# Tuning a nanobody against GroES

A methionine at the very start of the chain marks one edge of this site on the co-chaperonin GroES. Beside it runs a surface of strands and loops where nonpolar side chains mix with glutamates and lysines. All structures and binding effects described here were computed, and none was measured in a laboratory.

Target sequence: MQNLKPLGDRVVIEPSPKEKQTKSGIVIPDTAEGKPMEGKIIAIGPGRLNEKGERVPMSVKVGDIVLFKKYGPEEFESEGVKYLVAEEGDLIAVVS

Starting nanobody: EVQLVESGGGLVQAGGSLRLSCVASGITENSYTMAWYRQPPGNERDWVATIDYGTIKYADSVKGRFTVSRDNAKNTLYLQMNSLEPEDTATYYCWDRFYQIWGQGTLVTVSS

The two are predicted to dock like this:
Amino acid sequence: MQNLKPLGDRVVIEPSPKEKQTKSGIVIPDTAEGKPMEGKIIAIGPGRLNEKGERVPMSVKVGDIVLFKKYGPEEFESEGVKYLVAEEGDLIAVVS
Amino acid sequence: EVQLVESGGGLVQAGGSLRLSCVASGITENSYTMAWYRQPPGNERDWVATIDYGTIKYADSVKGRFTVSRDNAKNTLYLQMNSLEPEDTATYYCWDRFYQIWGQGTLVTVSS
């Protein structure tokens, strides 16, 4: 897998695995509309450009555990690896 | 600094077995996702297997012959390779998603 370097204010998130299952092995369904999910930031972009062409500093850093809405990030899987790429604005909170 | 070091490669006859190790050093946080790749001589690097937390996935070409395991206490990822074939000849690399790093590789040569 190639290493990802997000652009702008994007971040790459390593999602937490879902661990709860029903008796039949079915994962508990996602809530409609935005029950927060948790993941770890593994890469951050340099920040968005403002109207003056200046970088706006990112509010998160690599290693942060963040909450985000289920359907906010772009999701893809390649070679058995699941990636989530989100904009900073799709993040809800850093979990201390 | 974080480093991955593969070991266990060598020369083996077809039908034989090898166990590769990938030791992570300098880490401050455990990774959920690591993978094995291989680069045959003169070819592009191919995906072999991924461990993502509790889930392991394999490339079709190695399924049933290769087994991934992990010892978190030793920060070591393993690749058990059985029923080796000449087309398994390659330099084998481990990769860590969180640190986004590769090891230096270990050469496996399978003779017919």

Numbering is sequential along each chain, with no antibody scheme. Each round mutated the current lead, the best design up to that point, and was compared with it.

## Round 1: T33V + Q100M + I101V

The nanobody's Thr33, in CDR1, rested against target Val81. In CDR3, Gln100 hydrogen-bonded to target Asn3 and the backbone of Leu4, while Ile101 only grazed Asn3.

Our model suggested that these mutations hindered recognition of the target, and the starting design stayed. The variant could not be placed reliably, so its contacts were unknown. Methionine cannot reproduce glutamine's side-chain hydrogen bonding, but any of the three changes could have been responsible.

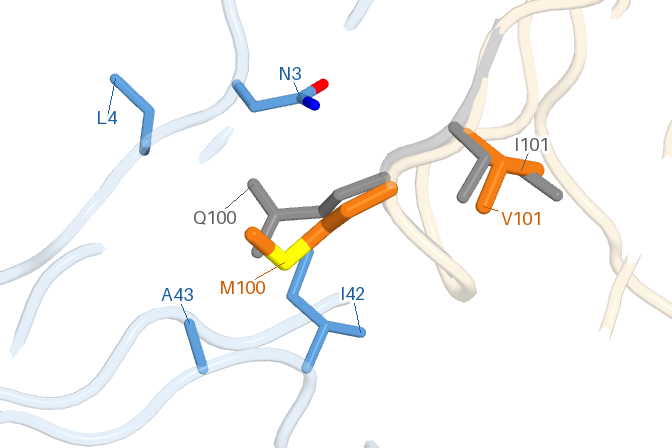
Q100M + I101V laid onto the earlier design's pose near target Asn3, Leu4 and Ile42, with old side chains gray, new ones orange and target residues blue. Only one of the repeated predictions is pictured each time, with dashes for its possible hydrogen bonds; the text counts only contacts that most of the models share.

## Round 2: E29W + F98L

Glu29 in CDR1 formed a salt bridge with target Lys40, and Phe98 in CDR3 lay against target Lys40, Ile42 and Gly63.

On a quick computational pass, the pair seemed to hurt binding and was dropped. No dependable pose emerged. Removing the charge and shrinking the aromatic side chain may both have loosened the hold around Lys40.

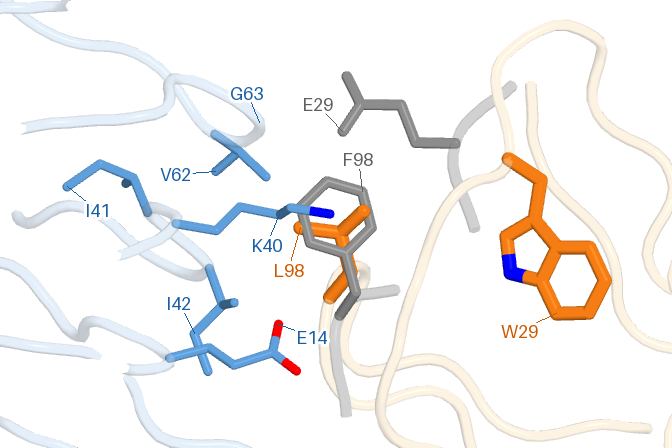
E29W + F98L near target Lys40, Ile42, Val62 and Gly63.

## Round 3: T33N + Y53T + I101Q

Thr33 touched target Val81, and Ile101 brushed target Asn3. Tyr53 in CDR2 leaned on target Pro17 and Glu19, hydrogen-bonding to the latter.

Benchmarked against the current lead, the variant ranked lower for predicted binding and was discarded. Its placement was too uncertain to reveal which mutation mattered.

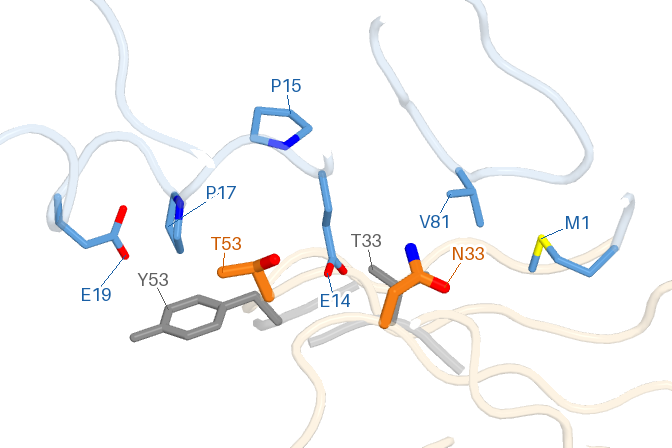
T33N + Y53T near target Glu14, Pro17, Glu19 and Val81.

## Round 4: T50N

Thr50 in CDR2 hydrogen-bonded to the backbone of target Glu79 and sat against Gly80.

On this prediction, T50N would make binding weaker, so threonine stayed. There was no trustworthy pose to inspect. Asparagine also forms hydrogen bonds, but its longer reach may have suited this close approach to the target's backbone poorly.

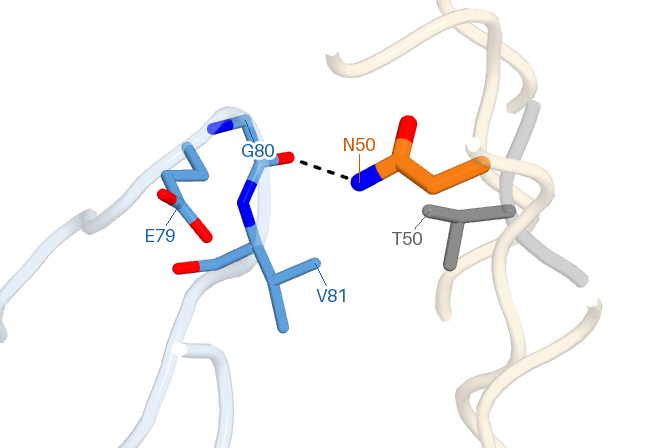
T50N near target Glu79, Gly80 and Val81.

## Round 5: D52E

Asp52 in CDR2 made only slight contact with target Gly80.

The predicted affinity of D52E was lower than that of the current lead, and it was set aside. The model could not settle on a pose. Extending a negative charge toward a site rich in glutamates may have been unfavorable, though no contacts were available to confirm this.

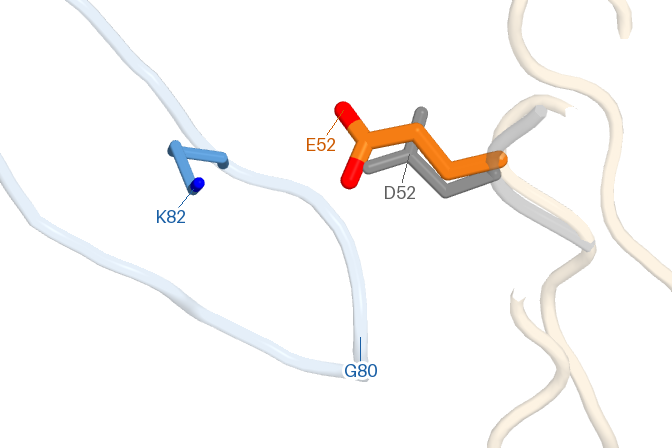
D52E near target Gly80 and Lys82.

## Round 6: Y53D + T55S + R97M

Tyr53 contacted target Pro17 and Glu19, while Thr55, also in CDR2, had no lasting contact. Arg97 in CDR3 lay across target Glu14, Ile42 and Val81, with a salt bridge to Glu14 and a hydrogen bond to the backbone of Lys82.

The model suggested that the trio enhanced recognition, and it became the current lead. Asp53 kept only the Pro17 contact, and Ser55 stayed clear of the target. Met97 gave up arginine's polar bonds but kept its packing partners and added target Tyr83. In CDR1, Ser31 and the Tyr32 backbone gained hydrogen bonds to target Glu14, and Tyr32 met target Pro15.

Methionine plausibly suited this largely nonpolar patch while freeing Glu14 for other partners, although its contribution was not isolated.

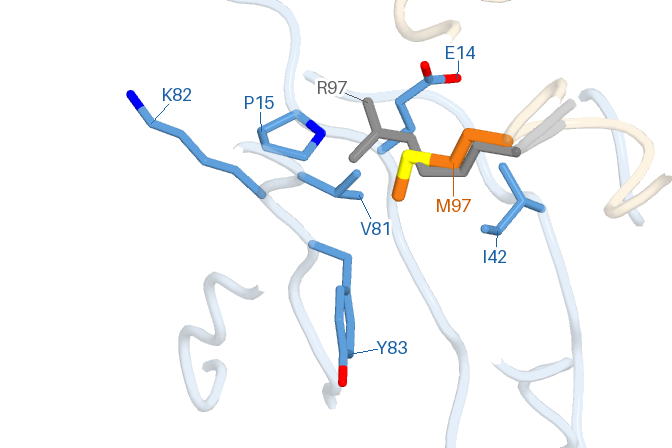
R97M among target Glu14, Ile42, Val81, Lys82 and Tyr83.

## Round 7: D52Q

In the current lead, Asp52 just skimmed target Pro17.

A first computed look at D52Q indicated that it helped binding, and it was carried forward. Gln52 lay along target Lys82 and hydrogen-bonded to its backbone. Framework Tyr37 regained its hold on target Met1, and Trp47 met target Gly80, although Ser31 and Tyr32 lost some contacts.

Glutamine is about as long as the glutamate of round 5, but it is neutral and can donate hydrogen bonds. That difference probably mattered, with the caveat that the two were tried in different backgrounds.

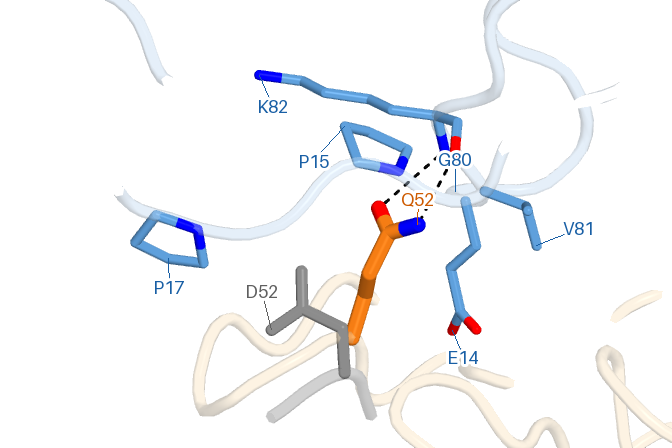
D52Q near target Gly80, Val81 and Lys82.

## Round 8: E29Q + T33D

Glu29 paired with target Lys40. Thr33 now hydrogen-bonded to target Glu14 through both backbone and side chain, and it still touched Val81.

Set against the current lead, this variant ranked far lower for predicted binding and was rejected. Gln29 reduced the salt bridge to a hydrogen bond. Asp33 lost the hydrogen bonds and the Val81 contact, and brought its negative charge close to Glu14. Repulsion was a likely cause, perhaps compounded by the weaker link to Lys40.

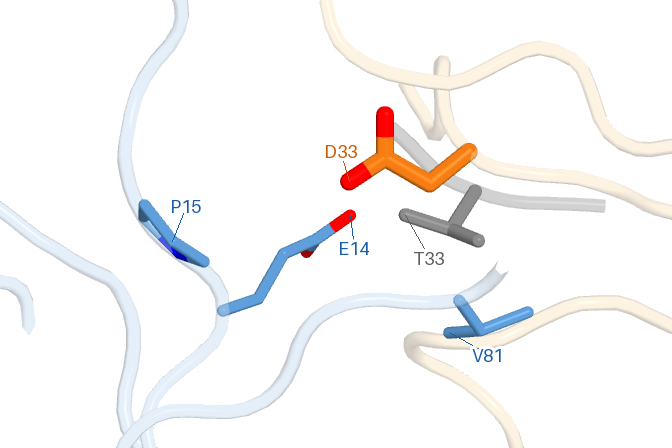
T33D near target Glu14, Pro15 and Val81.

## Round 9: Y32M + T33I

Tyr32 rested on target Glu14 and Ser16, while Thr33 linked target Glu14 and Val81.

By this prediction, binding would be about the same, and the current lead was retained. Met32 touched only Glu14. Ile33 contacted Glu14 and Val81 without threonine's hydrogen bonds. Elsewhere, Gln100 gained a bond to the backbone of target Leu4, Thr50 and Met97 each lost some packing, and Asp53 came near the like charge of Glu14.

Gains and losses may have cancelled. Position 33 evidently could accept a nonpolar branched side chain in this setting.

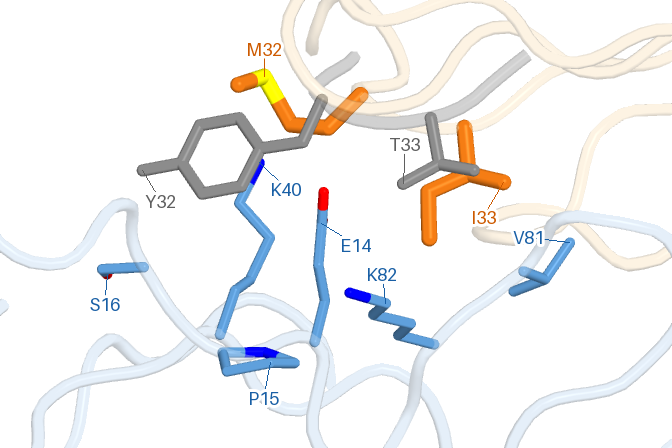
Y32M + T33I near target Glu14, Ser16 and Val81.

## Round 10: N30T

Asn30 in CDR1 hydrogen-bonded to target Lys40 through its own backbone.

For N30T, computed affinity was similar to that of the current lead, so the mutation was not kept. Thr30 made the same bond, and Gln100 gained one to the backbone of target Leu4. A main-chain contact can survive a change of side chain, which probably explained the tolerance.

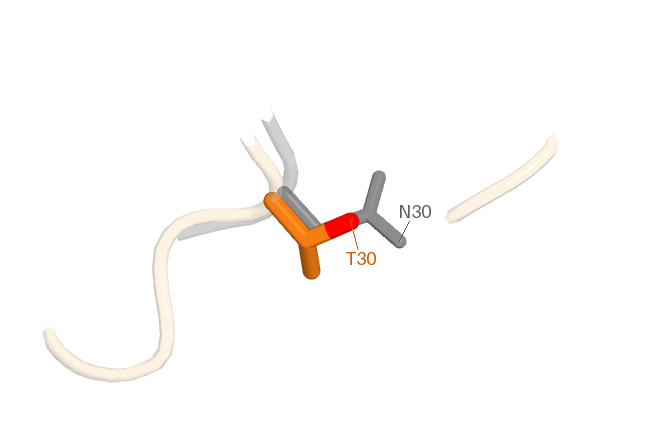
N30T, with no target residue near enough to be drawn.

## Round 11: Y32E + D53L

Tyr32 lay against target Glu14 and Ser16, and Asp53 against target Pro17.

Our model suggested that the pair improved recognition, and it became the current lead. Glu32 touched only Glu14, while Leu53 kept the Pro17 contact. Leucine is a more natural partner for a proline ring, and it removed a charge from an acidic neighborhood. However, Glu32 added one, so the contacts did not fully explain the gain.

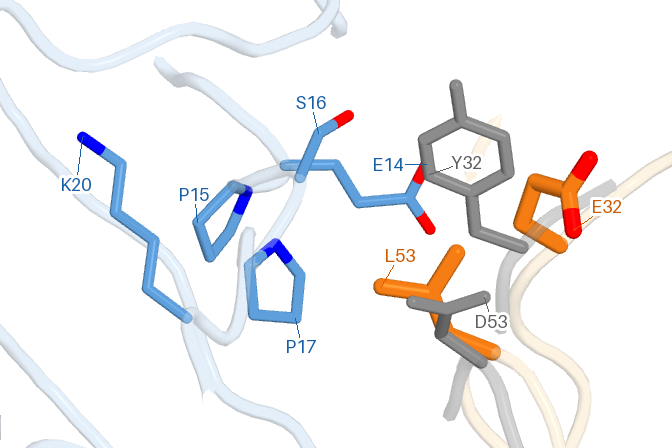
Y32E + D53L near target Glu14, Ser16 and Pro17.

## Round 12: W95Y

Trp95 in CDR3 spanned target Met1 and Val81.

A quick modelled pass suggested that W95Y hurt binding badly, and tryptophan stayed. Tyr95 touched Met1 but no longer reached Val81. A single aromatic ring was apparently too small to cover both nonpolar partners.

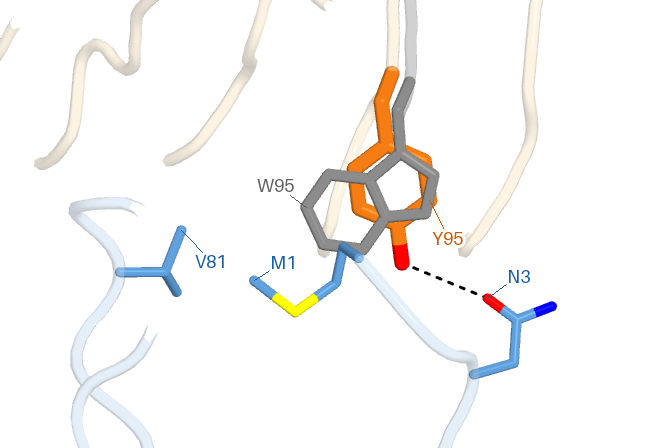
W95Y near target Met1, Asn3 and Val81.

## Round 13: K57R + F98L

Lys57 in CDR2 formed a salt bridge with target Glu77, touched Gly80 and sat near the like-charged Lys82. Phe98 covered target Lys40, Ile42, Val62 and Gly63.

Compared with the current lead, the variant ranked lower for predicted binding and was not adopted. Arg57 preserved the salt bridge and the Gly80 contact. Leu98 kept only Lys40, and Trp95 lost target Val81. The smaller side chain at 98 was the likelier culprit, consistent with round 2, though F98L was never tried alone.

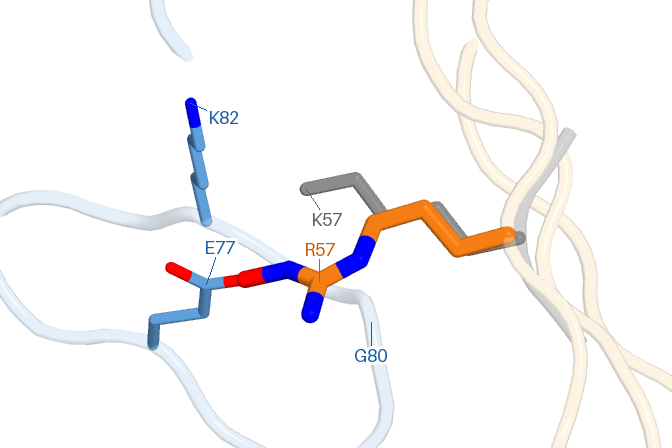
K57R near target Glu77, Gly80 and Lys82.

## Round 14: E32K + W95V

Glu32 touched target Glu14, and Trp95 bridged target Met1 and Val81.

On this prediction, the pair would make binding much weaker, so the current lead stood. Neither new residue held a steady contact, and the nanobody shifted. Phe98 moved from target Lys40 toward Glu14, Val81 and Tyr83, while Tyr37 lost its packing with target Met1 and Met97 lost target Ile42.

Lys32 formed no salt bridge with Glu14 despite its opposite charge. Given round 12, losing tryptophan's bulk probably caused much of the disruption.

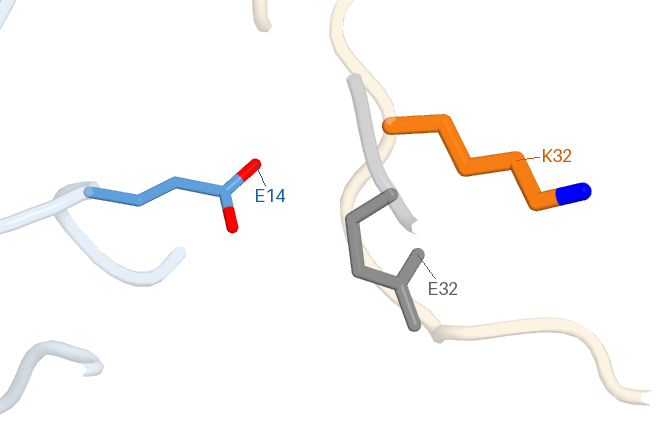
E32K near target Glu14.

## Round 15: M97V

Met97 reached target Glu14, Ile42, Val81 and Tyr83.

Predicted affinity for M97V fell far below that of the current lead, and methionine was kept. Val97 touched only Val81. Trp95 lost target Val81 and Phe98 lost target Val62, although Gln100 gained a bond to the backbone of target Ile42. Nonpolar character alone seemed insufficient here: methionine and the original arginine both had a reach that valine lacked.

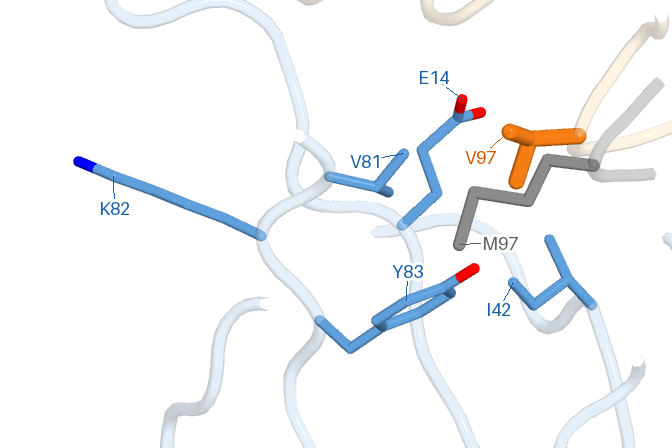
M97V among target Glu14, Ile42, Val81 and Tyr83.

## Round 16: W95M

Trp95 still lay across target Met1 and Val81.

The model suggested that W95M severely hindered recognition, and it was dropped. Met95 retained Met1 but missed Val81. Tyr37 also lost its packing with Met1, while Leu53 picked up target Ser16. Like tyrosine and valine, methionine apparently could not replace the broad surface of the indole ring.

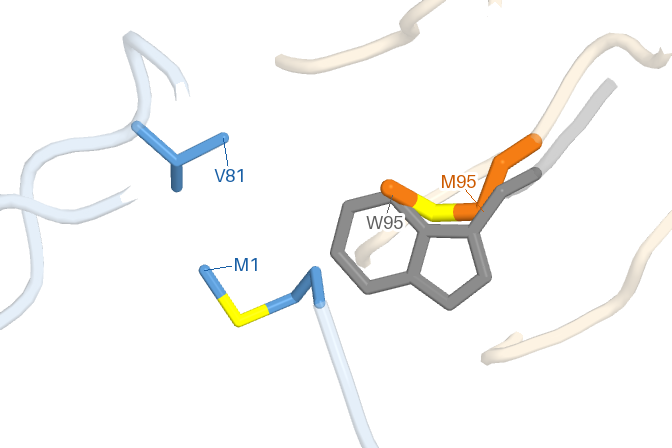
W95M near target Met1 and Val81.

## Round 17: L53Y

Leu53 rested against target Pro17 alone.

In a quick computed comparison, L53Y seemed to help binding, and it became the current lead. Tyr53 lay against target Glu14, Ser16, Pro17 and Lys20 and hydrogen-bonded to Glu14, while Glu32 lost its contact there. A broad ring tipped with a hydroxyl probably suited this mixed surface.

This restored the starting residue, which had originally bonded to target Glu19. The gain in round 6 may therefore have come despite Y53D, or the best choice at 53 may have changed with its neighbors.

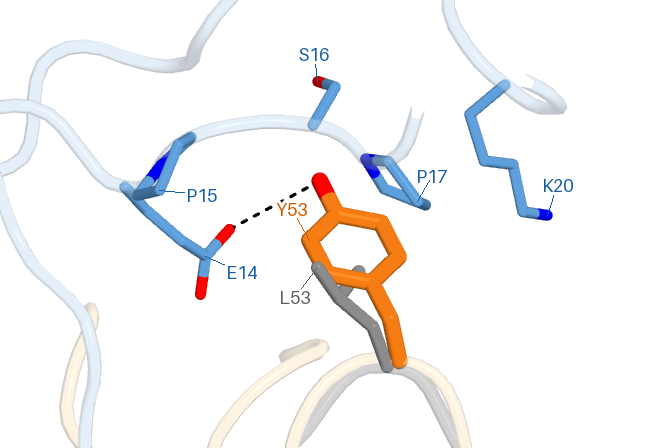
L53Y near target Glu14, Ser16, Pro17 and Lys20.

## The resulting nanobody

The best design came from round 17 and differed from the start by Y32E + D52Q + T55S + R97M. It ranked far above the starting nanobody for predicted binding, and its interface was modelled with confidence.

Final sequence: EVQLVESGGGLVQAGGSLRLSCVASGITENSETMAWYRQPPGNERDWVATIQYGSIKYADSVKGRFTVSRDNAKNTLYLQMNSLEPEDTATYYCWDMFYQIWGQGTLVTVSS

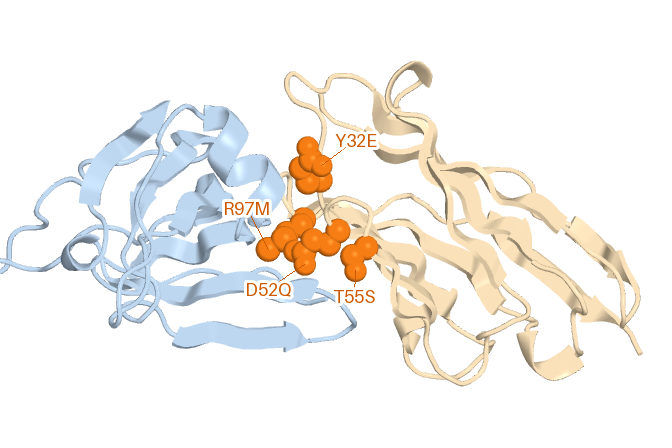
The whole final complex, with GroES pale blue, the nanobody pale orange and the side chains that differ from the start as orange spheres.

## What this target wants from a binder

The predictions favored large, nonpolar side chains in CDR3. Trp95 spanned target Met1 and Val81, Met97 reached across Glu14, Ile42, Val81 and Tyr83, and Phe98 covered Lys40, Ile42, Val62 and Gly63. Smaller replacements were strongly disfavored at 95 and for Met97, and probably costly at 98.

Around that core, the predictions favored uncharged hydrogen-bonding residues: Gln52 for the backbone of target Lys82, Thr50 for the backbone of Glu79, and Tyr53 for Glu14 and the adjoining loop. Framework Tyr37 and Trp47 supported the contact around target Met1 and Glu79 but were never varied. Salt bridges from Glu29 to target Lys40 and from Lys57 to target Glu77 persisted, as did the bond from Gln100 to target Leu4, though their separate worth was not tested.

Positions 30 and 32 appeared tolerant, and position 33 accepted threonine or isoleucine beside target Val81. The modelled results argued against aspartate at 33 next to target Glu14, an acidic side chain at 52, and shrinking the CDR3 core.